# A nanobody against a Caulobacteraceae WD40 repeat domain-containing protein

Target sequence: YKWGGSHTAVAWSPDGAFLITARQDNQLHGWRLTDVRDMRMGGYPSKIRNLAFLSKGQLLATPGAQGAVLWPFVGANGPMGREATEIGFDQSAMVALVAARPAHGRLVAGLDDGRVWVADPTAQGLDFVRADKGAAITALALSPDGRQVAWADEDGEAAVAEVGQ

Starting nanobody, numbered sequentially: QVQLVESGGGLVQAGGSLRLSCAASGRTDSINIMAWFRQAPGKEREFVAAVTWGGNTDYADSVKGRFTISRDNAKNTVFLQMNSLKPEDTAVYYCAAGNGRFIMLDEDTFKYWGQGTQVTVSS

In silico complex, binder last:
Amino acid sequence: YKWGGSHTAVAWSPDGAFLITARQDNQLHGWRLTDVRDMRMGGYPSKIRNLAFLSKGQLLATPGAQGAVLWPFVGANGPMGREATEIGFDQSAMVALVAARPAHGRLVAGLDDGRVWVADPTAQGLDFVRADKGAAITALALSPDGRQVAWADEDGEAAVAEVGQ
Amino acid sequence: QVQLVESGGGLVQAGGSLRLSCAASGRTDSINIMAWFRQAPGKEREFVAAVTWGGNTDYADSVKGRFTISRDNAKNTVFLQMNSLKPEDTAVYYCAAGNGRFIMLDEDTFKYWGQGTQVTVSS
Repeated sequence: YKWGGSHTAVAWSPDGAFLITARQDNQLHGWRLTDVRDMRMGGYPSKIRNLAFLSKGQLLATPGAQGAVLWPFVGANGPMGREATEIGFDQSAMVALVAARPAHGRLVAGLDDGRVWVADPTAQGLDFVRADKGAAITALALSPDGRQVAWADEDGEAAVAEVGQ
Repeated sequence: QVQLVESGGGLVQAGGSLRLSCAASGRTDSINIMAWFRQAPGKEREFVAAVTWGGNTDYADSVKGRFTISRDNAKNTVFLQMNSLKPEDTAVYYCAAGNGRFIMLDEDTFKYWGQGTQVTVSS
């Protein structure tokens, strides 16, 4: 046997029922805490740098792919036996970071080509709040009320934008 | 409507190598992820390795660094190169396939399974 490598992120589900970690080998590893049942989730082409729950804990969003990856966390089994979906797929870039608030259905993605988009996973379409390609996004946050996005990039620029109502 | 056929199993001494193959046929256009699982006598079936259509790989910790999964998308074939084999690697190895790009790496999420091929590692 062997213990795996380093971890890059950790998060509890908002109700405290699950603990999810991201590993350096591009997997998620988590546990349902009531019975310590472990889970592994795979398929990622790149590093998963952070984790964000949204929609009252019913979705977990991750970077690490050419779109934002969404895992369903519904019911007592959460993501067990299920597949994730991917939104905002773009062949030319990786999602480097995601941001969300558990109480809201708004998802933000920051890309390694500097673009930033906002989406509601239940609706069609992306709204780009930074549409021009440039320096990679290195930090990303959604305001507590879900109405503003802040980001920083590799060039040391930082900005805030409104994301609508 | 997908059929998976494994080959390449056999008897090998500890420290040796084997290469397993699994060919998929039928309605293969929906297959994204292919994987290997194994089951030793009296044990539960366990995940070994997986590879997506795009070439992204996942490995169980017990085989990382010793086993390499690869695939030939044109031939719908997945391979498992097993190096530095140990007696505890003795098991029936199963090929599995699924539709999703991002899935749970346990046996319940894979839709299609092969018949298995025996690998025996002697000391």

All structures and changes in binding described here are computational predictions, not measurements.

## CDR2 and CDR3

Q: What happens when the nanobody takes Asp58Glu in CDR2 and Gly100Met in CDR3?

A: The variant is predicted to bind much more weakly. Asp58 originally packs against target Gln27 and hydrogen-bonds to the target's Gly43 backbone, while Gly100 only grazes target Glu83. Larger side chains may crowd these sites, but the variant cannot be placed reliably, so its contacts are unknown. The starting sequence remains the working design.

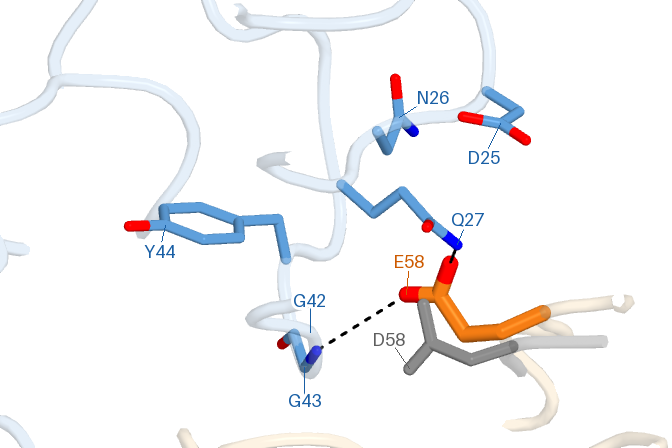
Asp58Glu near target Gln27 and Gly43, with the old side chain gray, the new one orange and target residues blue. The close-ups each come from a single predicted structure, whose polar contacts are dashed; some don't hold up in repeat predictions, and the text doesn't count them.

Q: How does Asp58Tyr fare with Ile103Leu in CDR3?

A: Predicted binding is weaker, and both are dropped. Tyr58 hydrogen-bonds to the backbone of target Asn26, Gly43 and Tyr44, and Leu103 keeps isoleucine's contacts with target Gly42 and Glu83. However, binder Asn56 loses its packing on target Tyr44, perhaps because the bulky ring displaces CDR2.

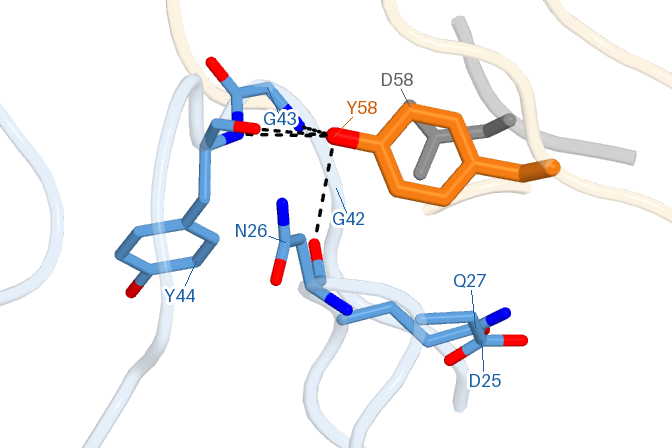
Asp58Tyr near target Asn26, Gln27, Gly43 and Tyr44.

Q: What do Arg101Tyr and Thr109Gln do in CDR3?

A: This pair is predicted to bind more weakly and is set aside. Neutral Tyr101 gives up arginine's salt bridge to target Glu86 and only brushes target Gly42 and Gly43. Gln109 rests on target Gly81, as threonine does. Either substitution could be responsible.

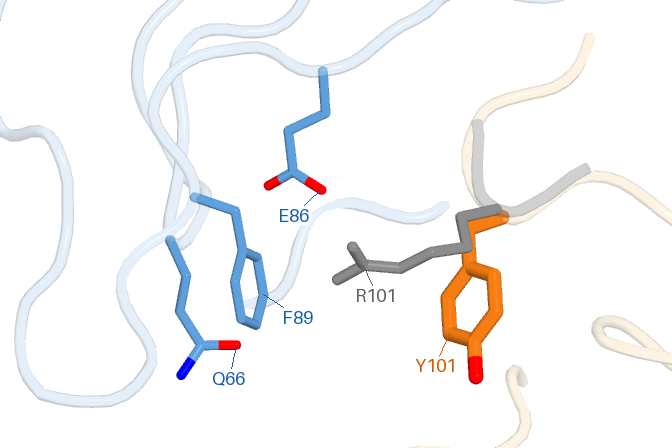
Arg101Tyr near target Gln66, Glu86 and Phe89.

Q: What about Asn99Arg in CDR3?

A: Predicted binding is about the same, so Asn99 stays. Arginine could pair with the target's acidic Glu83, but like asparagine it scarcely reaches it.

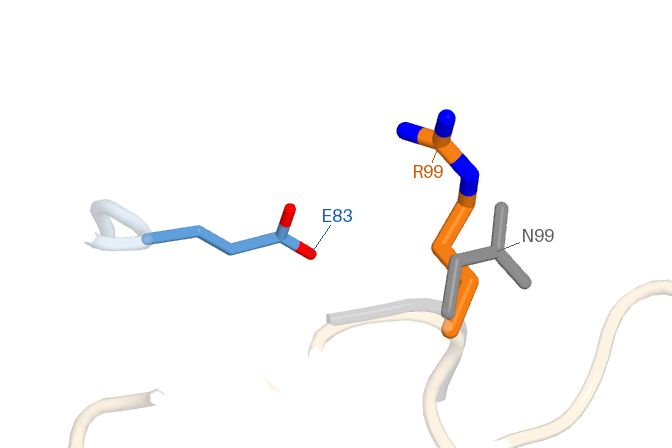
Asn99Arg near target Glu83.

Q: And Arg101His by itself?

A: Little change in binding is predicted, and Arg101 stays. Histidine also loses the salt bridge to target Glu86, while binder Met104 gains packing on target Trp71. The bridge therefore seems dispensable, and its loss alone may not explain the Tyr101 variant.

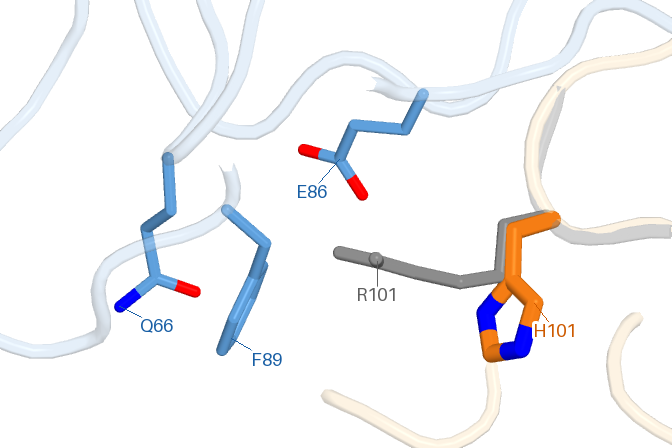
Arg101His near target Gln66, Glu86 and Phe89.

Q: What does Asn56Asp do in CDR2?

A: The variant is predicted to bind about as tightly and is not kept. Both side chains pack on target Tyr44 and Pro45, uncharged neighbors that offer no salt bridge. Binder Arg101 gains a hydrogen bond to target Gln66, without evident benefit.

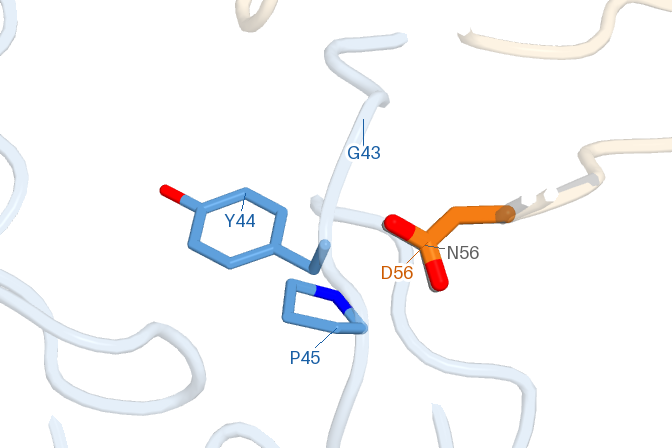
Asn56Asp beside target Gly43, Tyr44 and Pro45.

## Around the target's Arg40 to Gly43 stretch

Q: How does Asp58Asn combine with Ile103Met?

A: The variant is predicted to bind more tightly and becomes the working design. Asn58 trades packing on target Gln27 for a hydrogen bond to the target's Asn26 backbone, keeping the one to Gly43. Met103 retains the backbone bond to target Gly42 and packing on Glu83. Next door, binder Met104 gains a backbone bond to target Arg82. Unbranched methionine may let CDR3 settle closer, though neither substitution is tested alone.

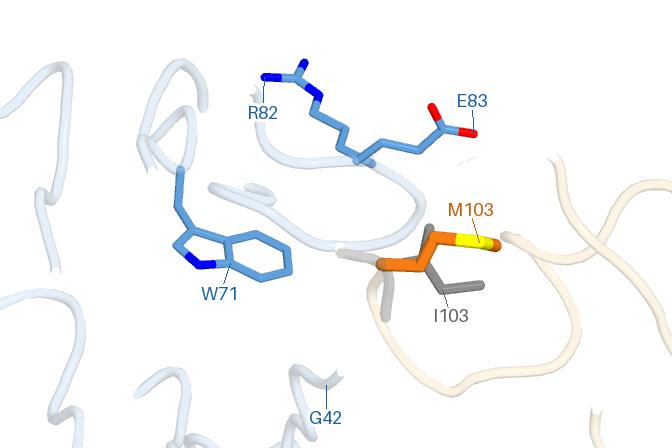
Ile103Met among target Gly42, Trp71, Arg82 and Glu83.

Q: What follows from Ile33Phe in CDR1 with Gly100Ile?

A: Weaker binding is predicted, so neither is kept. Faint contacts become packing: Phe33 on target Gly42 and Gly43, and Ile100 on target Glu83. But binder Phe102 loses its backbone bond to target Ala84, and Met103 its packing on target Glu83. The added bulk may push CDR3 out of position.

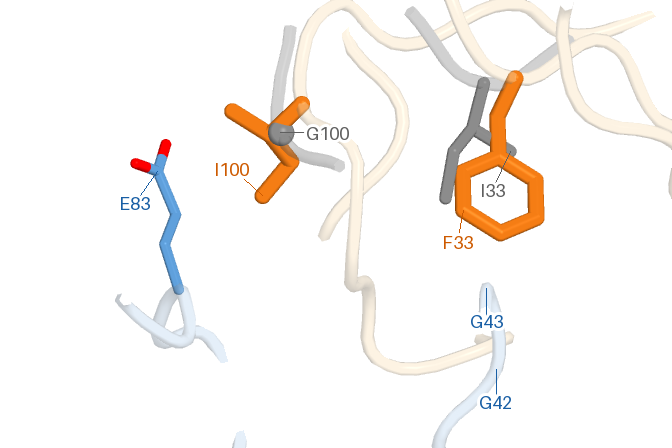
Ile33Phe and Gly100Ile near target Gly42, Gly43 and Glu83.

Q: What is the effect of Met104Val in CDR3?

A: Predicted binding is tighter, and Val104 joins the working design. Methionine packs on target Met39, Met41, Pro79 and Met80. Valine gives up the first two, adds target Trp71 and keeps the backbone bond to target Arg82, which binder Thr109 now packs against. A compact, beta-branched side chain probably suits this hydrophobic patch and favors an extended backbone.

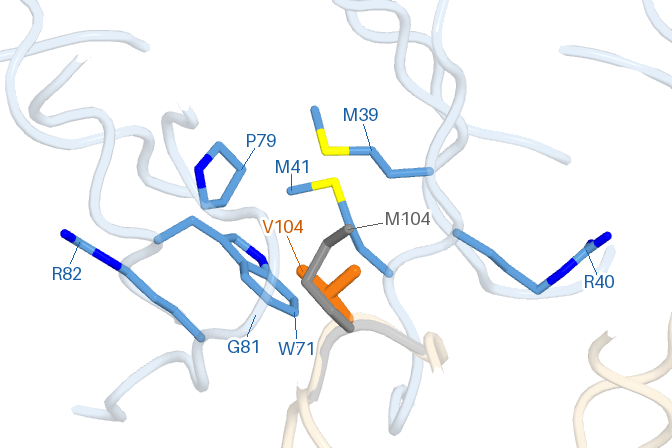
Met104Val among target Met39, Met41, Trp71, Pro79 and Arg82.

Q: How does the nanobody respond to Asn58Ile with Leu105Trp in CDR3?

A: It is predicted to bind much more weakly, and both are discarded. Ile58 packs on target Gln27, but its nonpolar side chain cannot hydrogen-bond to target Gly43. Trp105 keeps leucine's contacts with target Arg40 and Gly42 and adds a hydrogen bond to Gln27. Binder Phe47, Thr52 and Asn56 lose packing on target Arg40, Gly43 and Tyr44 respectively, suggesting that this side of the interface loosens.

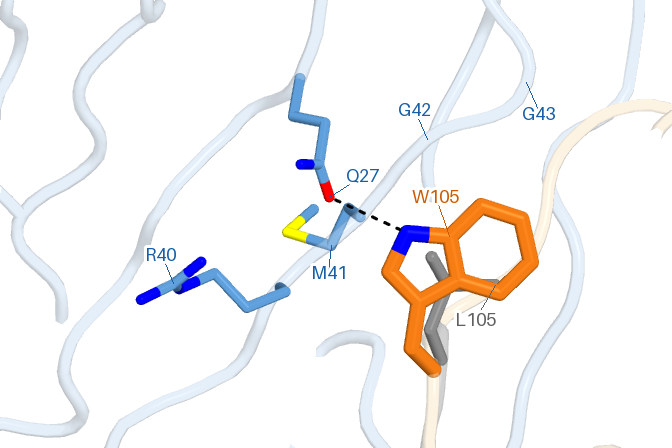
Leu105Trp near target Gln27, Arg40 and Gly42.

Q: What comes of Met103Tyr with Thr109Asn?

A: This variant is predicted to bind more weakly and is not adopted. Position 103 swaps packing on target Glu83 for Gly42 and Gly43, while Asn109 hydrogen-bonds to the backbone of target Gly81 and Arg82. The nanobody shifts, losing the same Phe47, Thr52 and Asn56 contacts and bringing its Lys64 near the like-charged target Arg40. Those costs may outweigh the new bonds.

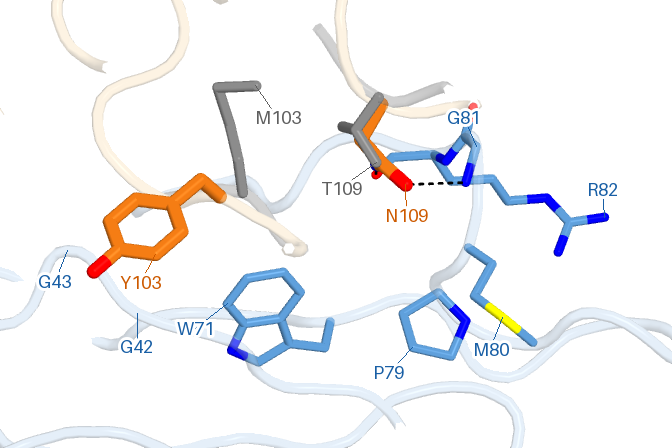
Met103Tyr and Thr109Asn near target Gly42, Gly43, Gly81 and Arg82.

Q: What about Phe102Tyr with Met103Lys in CDR3?

A: Much weaker binding is predicted, and the pair is rejected. Tyr102 keeps phenylalanine's place among target Tyr44, Ala65, Val69 and Trp71 and adds a hydrogen bond to Glu86. Lys103 forms a salt bridge with target Glu83, while binder Val104 loses contact with target Trp71. Stripping water from the new polar groups may be costly, but the contacts do not explain so large a drop.

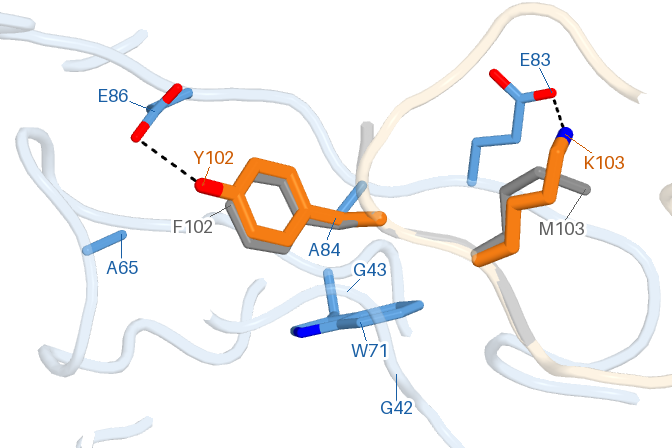
Phe102Tyr and Met103Lys near target Trp71, Glu83 and Glu86.

## The target's Gly43 to Pro45 loop and the flanks of CDR3

Q: How do Asn56Val and Gly100Pro fare?

A: Together they are predicted to bind more weakly, so neither stays. Val56 packs on target Tyr44 and Pro45 as before and adds Gly43, which binder Thr52 stops packing against. Pro100 presses on target Glu83. Proline lacks glycine's flexibility and backbone NH, which may hamper CDR3, though its effect is not isolated.

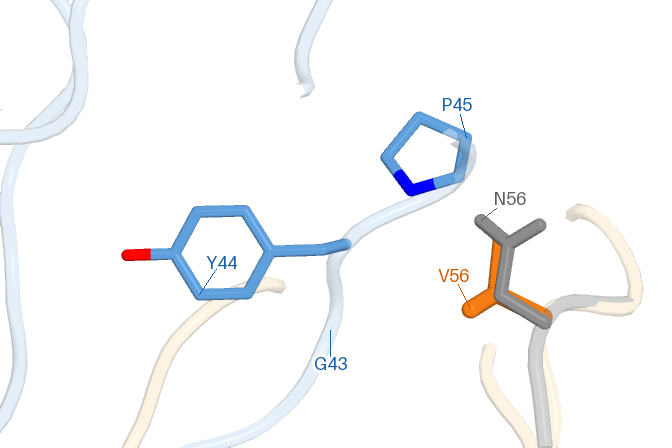
Asn56Val beside target Gly43, Tyr44 and Pro45.

Q: What does Asp106Glu do in CDR3?

A: Predicted binding hardly changes, and Asp106 stays. Aspartate only grazes target Met39, whereas the longer glutamate forms a salt bridge with target Arg37 and a hydrogen bond to the target's Gly81 backbone. Competition from water may cancel their benefit.

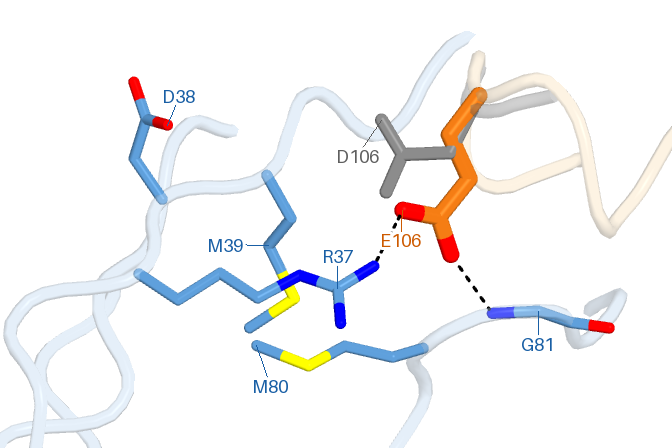
Asp106Glu near target Arg37, Met39 and Gly81.

Q: What does Asn99Arg do in the current working design?

A: Again the variant is predicted to bind about equally well, and it is not kept. Both residues remain at the fringe of target Glu83.

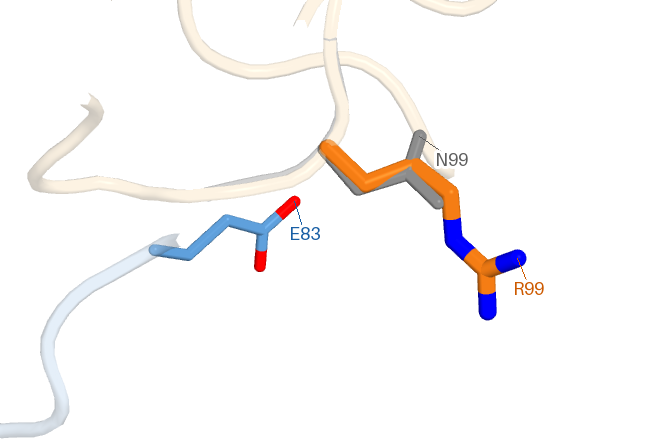
Asn99Arg near target Glu83.

Q: And Asn56Phe with Phe102Tyr?

A: No real change in binding is predicted, leaving the working design as it is. Phe56 packs on target Tyr44 and Pro45 like asparagine, and Tyr102 again hydrogen-bonds to target Glu86. Unless the two offset each other, tyrosine is tolerated, which points to Lys103 as the likelier cause of the earlier drop.

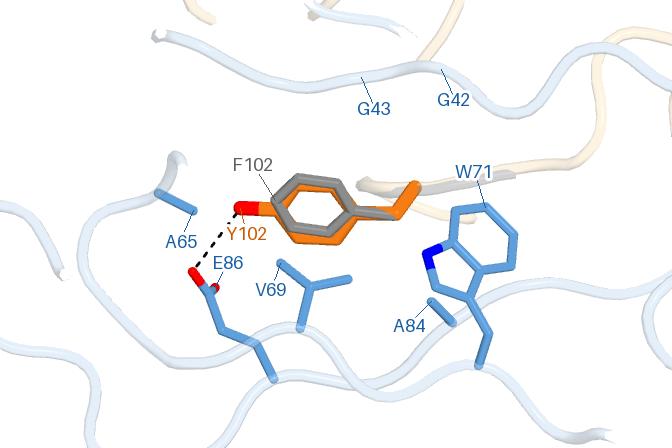
Phe102Tyr among target Ala65, Val69, Trp71 and Glu86.

Q: What happens with Ile33Met and Asn58Asp?

A: The variant is predicted to bind more tightly, and both enter the working design. Met33 only skims target Gly42 and Gly43. The restored Asp58 keeps the bond to target Gly43, adds one to Gln27 and packs on Gly42. Binder Asn56 gains a hydrogen bond to the target's Gly43 backbone, Asp61 a salt bridge to target Arg40, and Arg101 packing on target Phe89, while Phe47 and Met103 lose some packing. CDR2 may sit more snugly, but the credit cannot be divided.

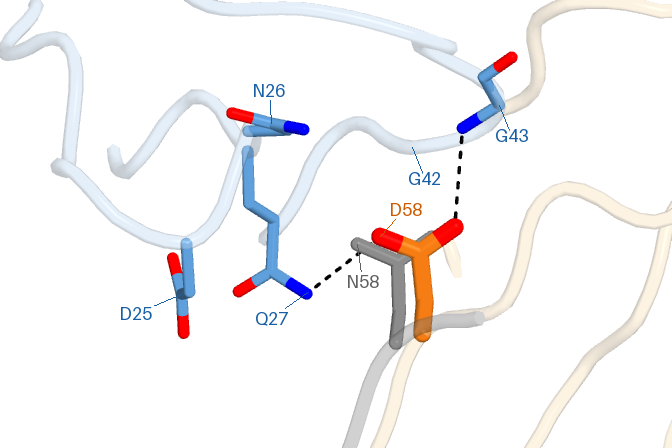
Asn58Asp near target Gln27, Gly42 and Gly43.

## The whole interface

The best design carries Ile33Met, Ile103Met and Met104Val. It is predicted to bind much more tightly than the starting nanobody, with a confidently modelled interface.

Final sequence: QVQLVESGGGLVQAGGSLRLSCAASGRTDSINMMAWFRQAPGKEREFVAAVTWGGNTDYADSVKGRFTISRDNAKNTVFLQMNSLKPEDTAVYYCAAGNGRFMVLDEDTFKYWGQGTQVTVSS

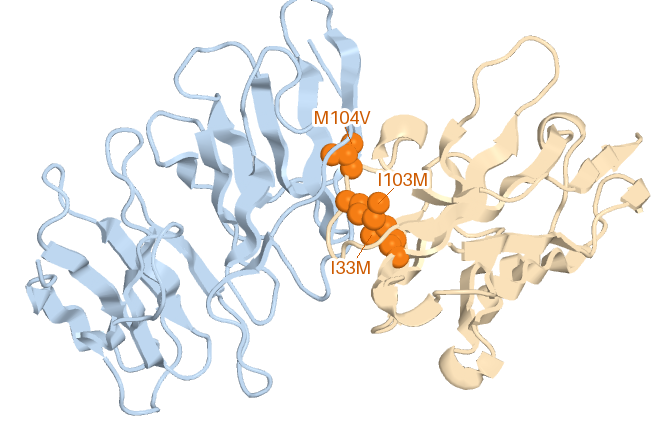
The final complex, with the target pale blue, the nanobody pale orange and side chains that differ from the start as orange spheres.

The predictions favor a CDR3 whose residues 102 to 105 bond backbone to backbone with target Ala84, Gly42, Arg82 and Arg40. They favor an aromatic ring at binder position 102, against target Tyr44, Val69 and Trp71, and compact valine at 104, against target Trp71 and Pro79. Methionine at 103, leucine at 105 and threonine at 109 accompany the best results.

In CDR2, they favor short, polar aspartate or asparagine at 58, bonding to target Gly43. Binder positions 56, 99 and 106 appear more tolerant.

Substitutions to avoid, on the evidence of paired changes, include replacements for Gly100, larger or nonpolar residues at 58, lysine at 103, and large rings at 33, 103 or 105. Extra hydrogen bonds and salt bridges often bring no predicted gain, so preserving the backbone pairing and nearby packing appears to matter more.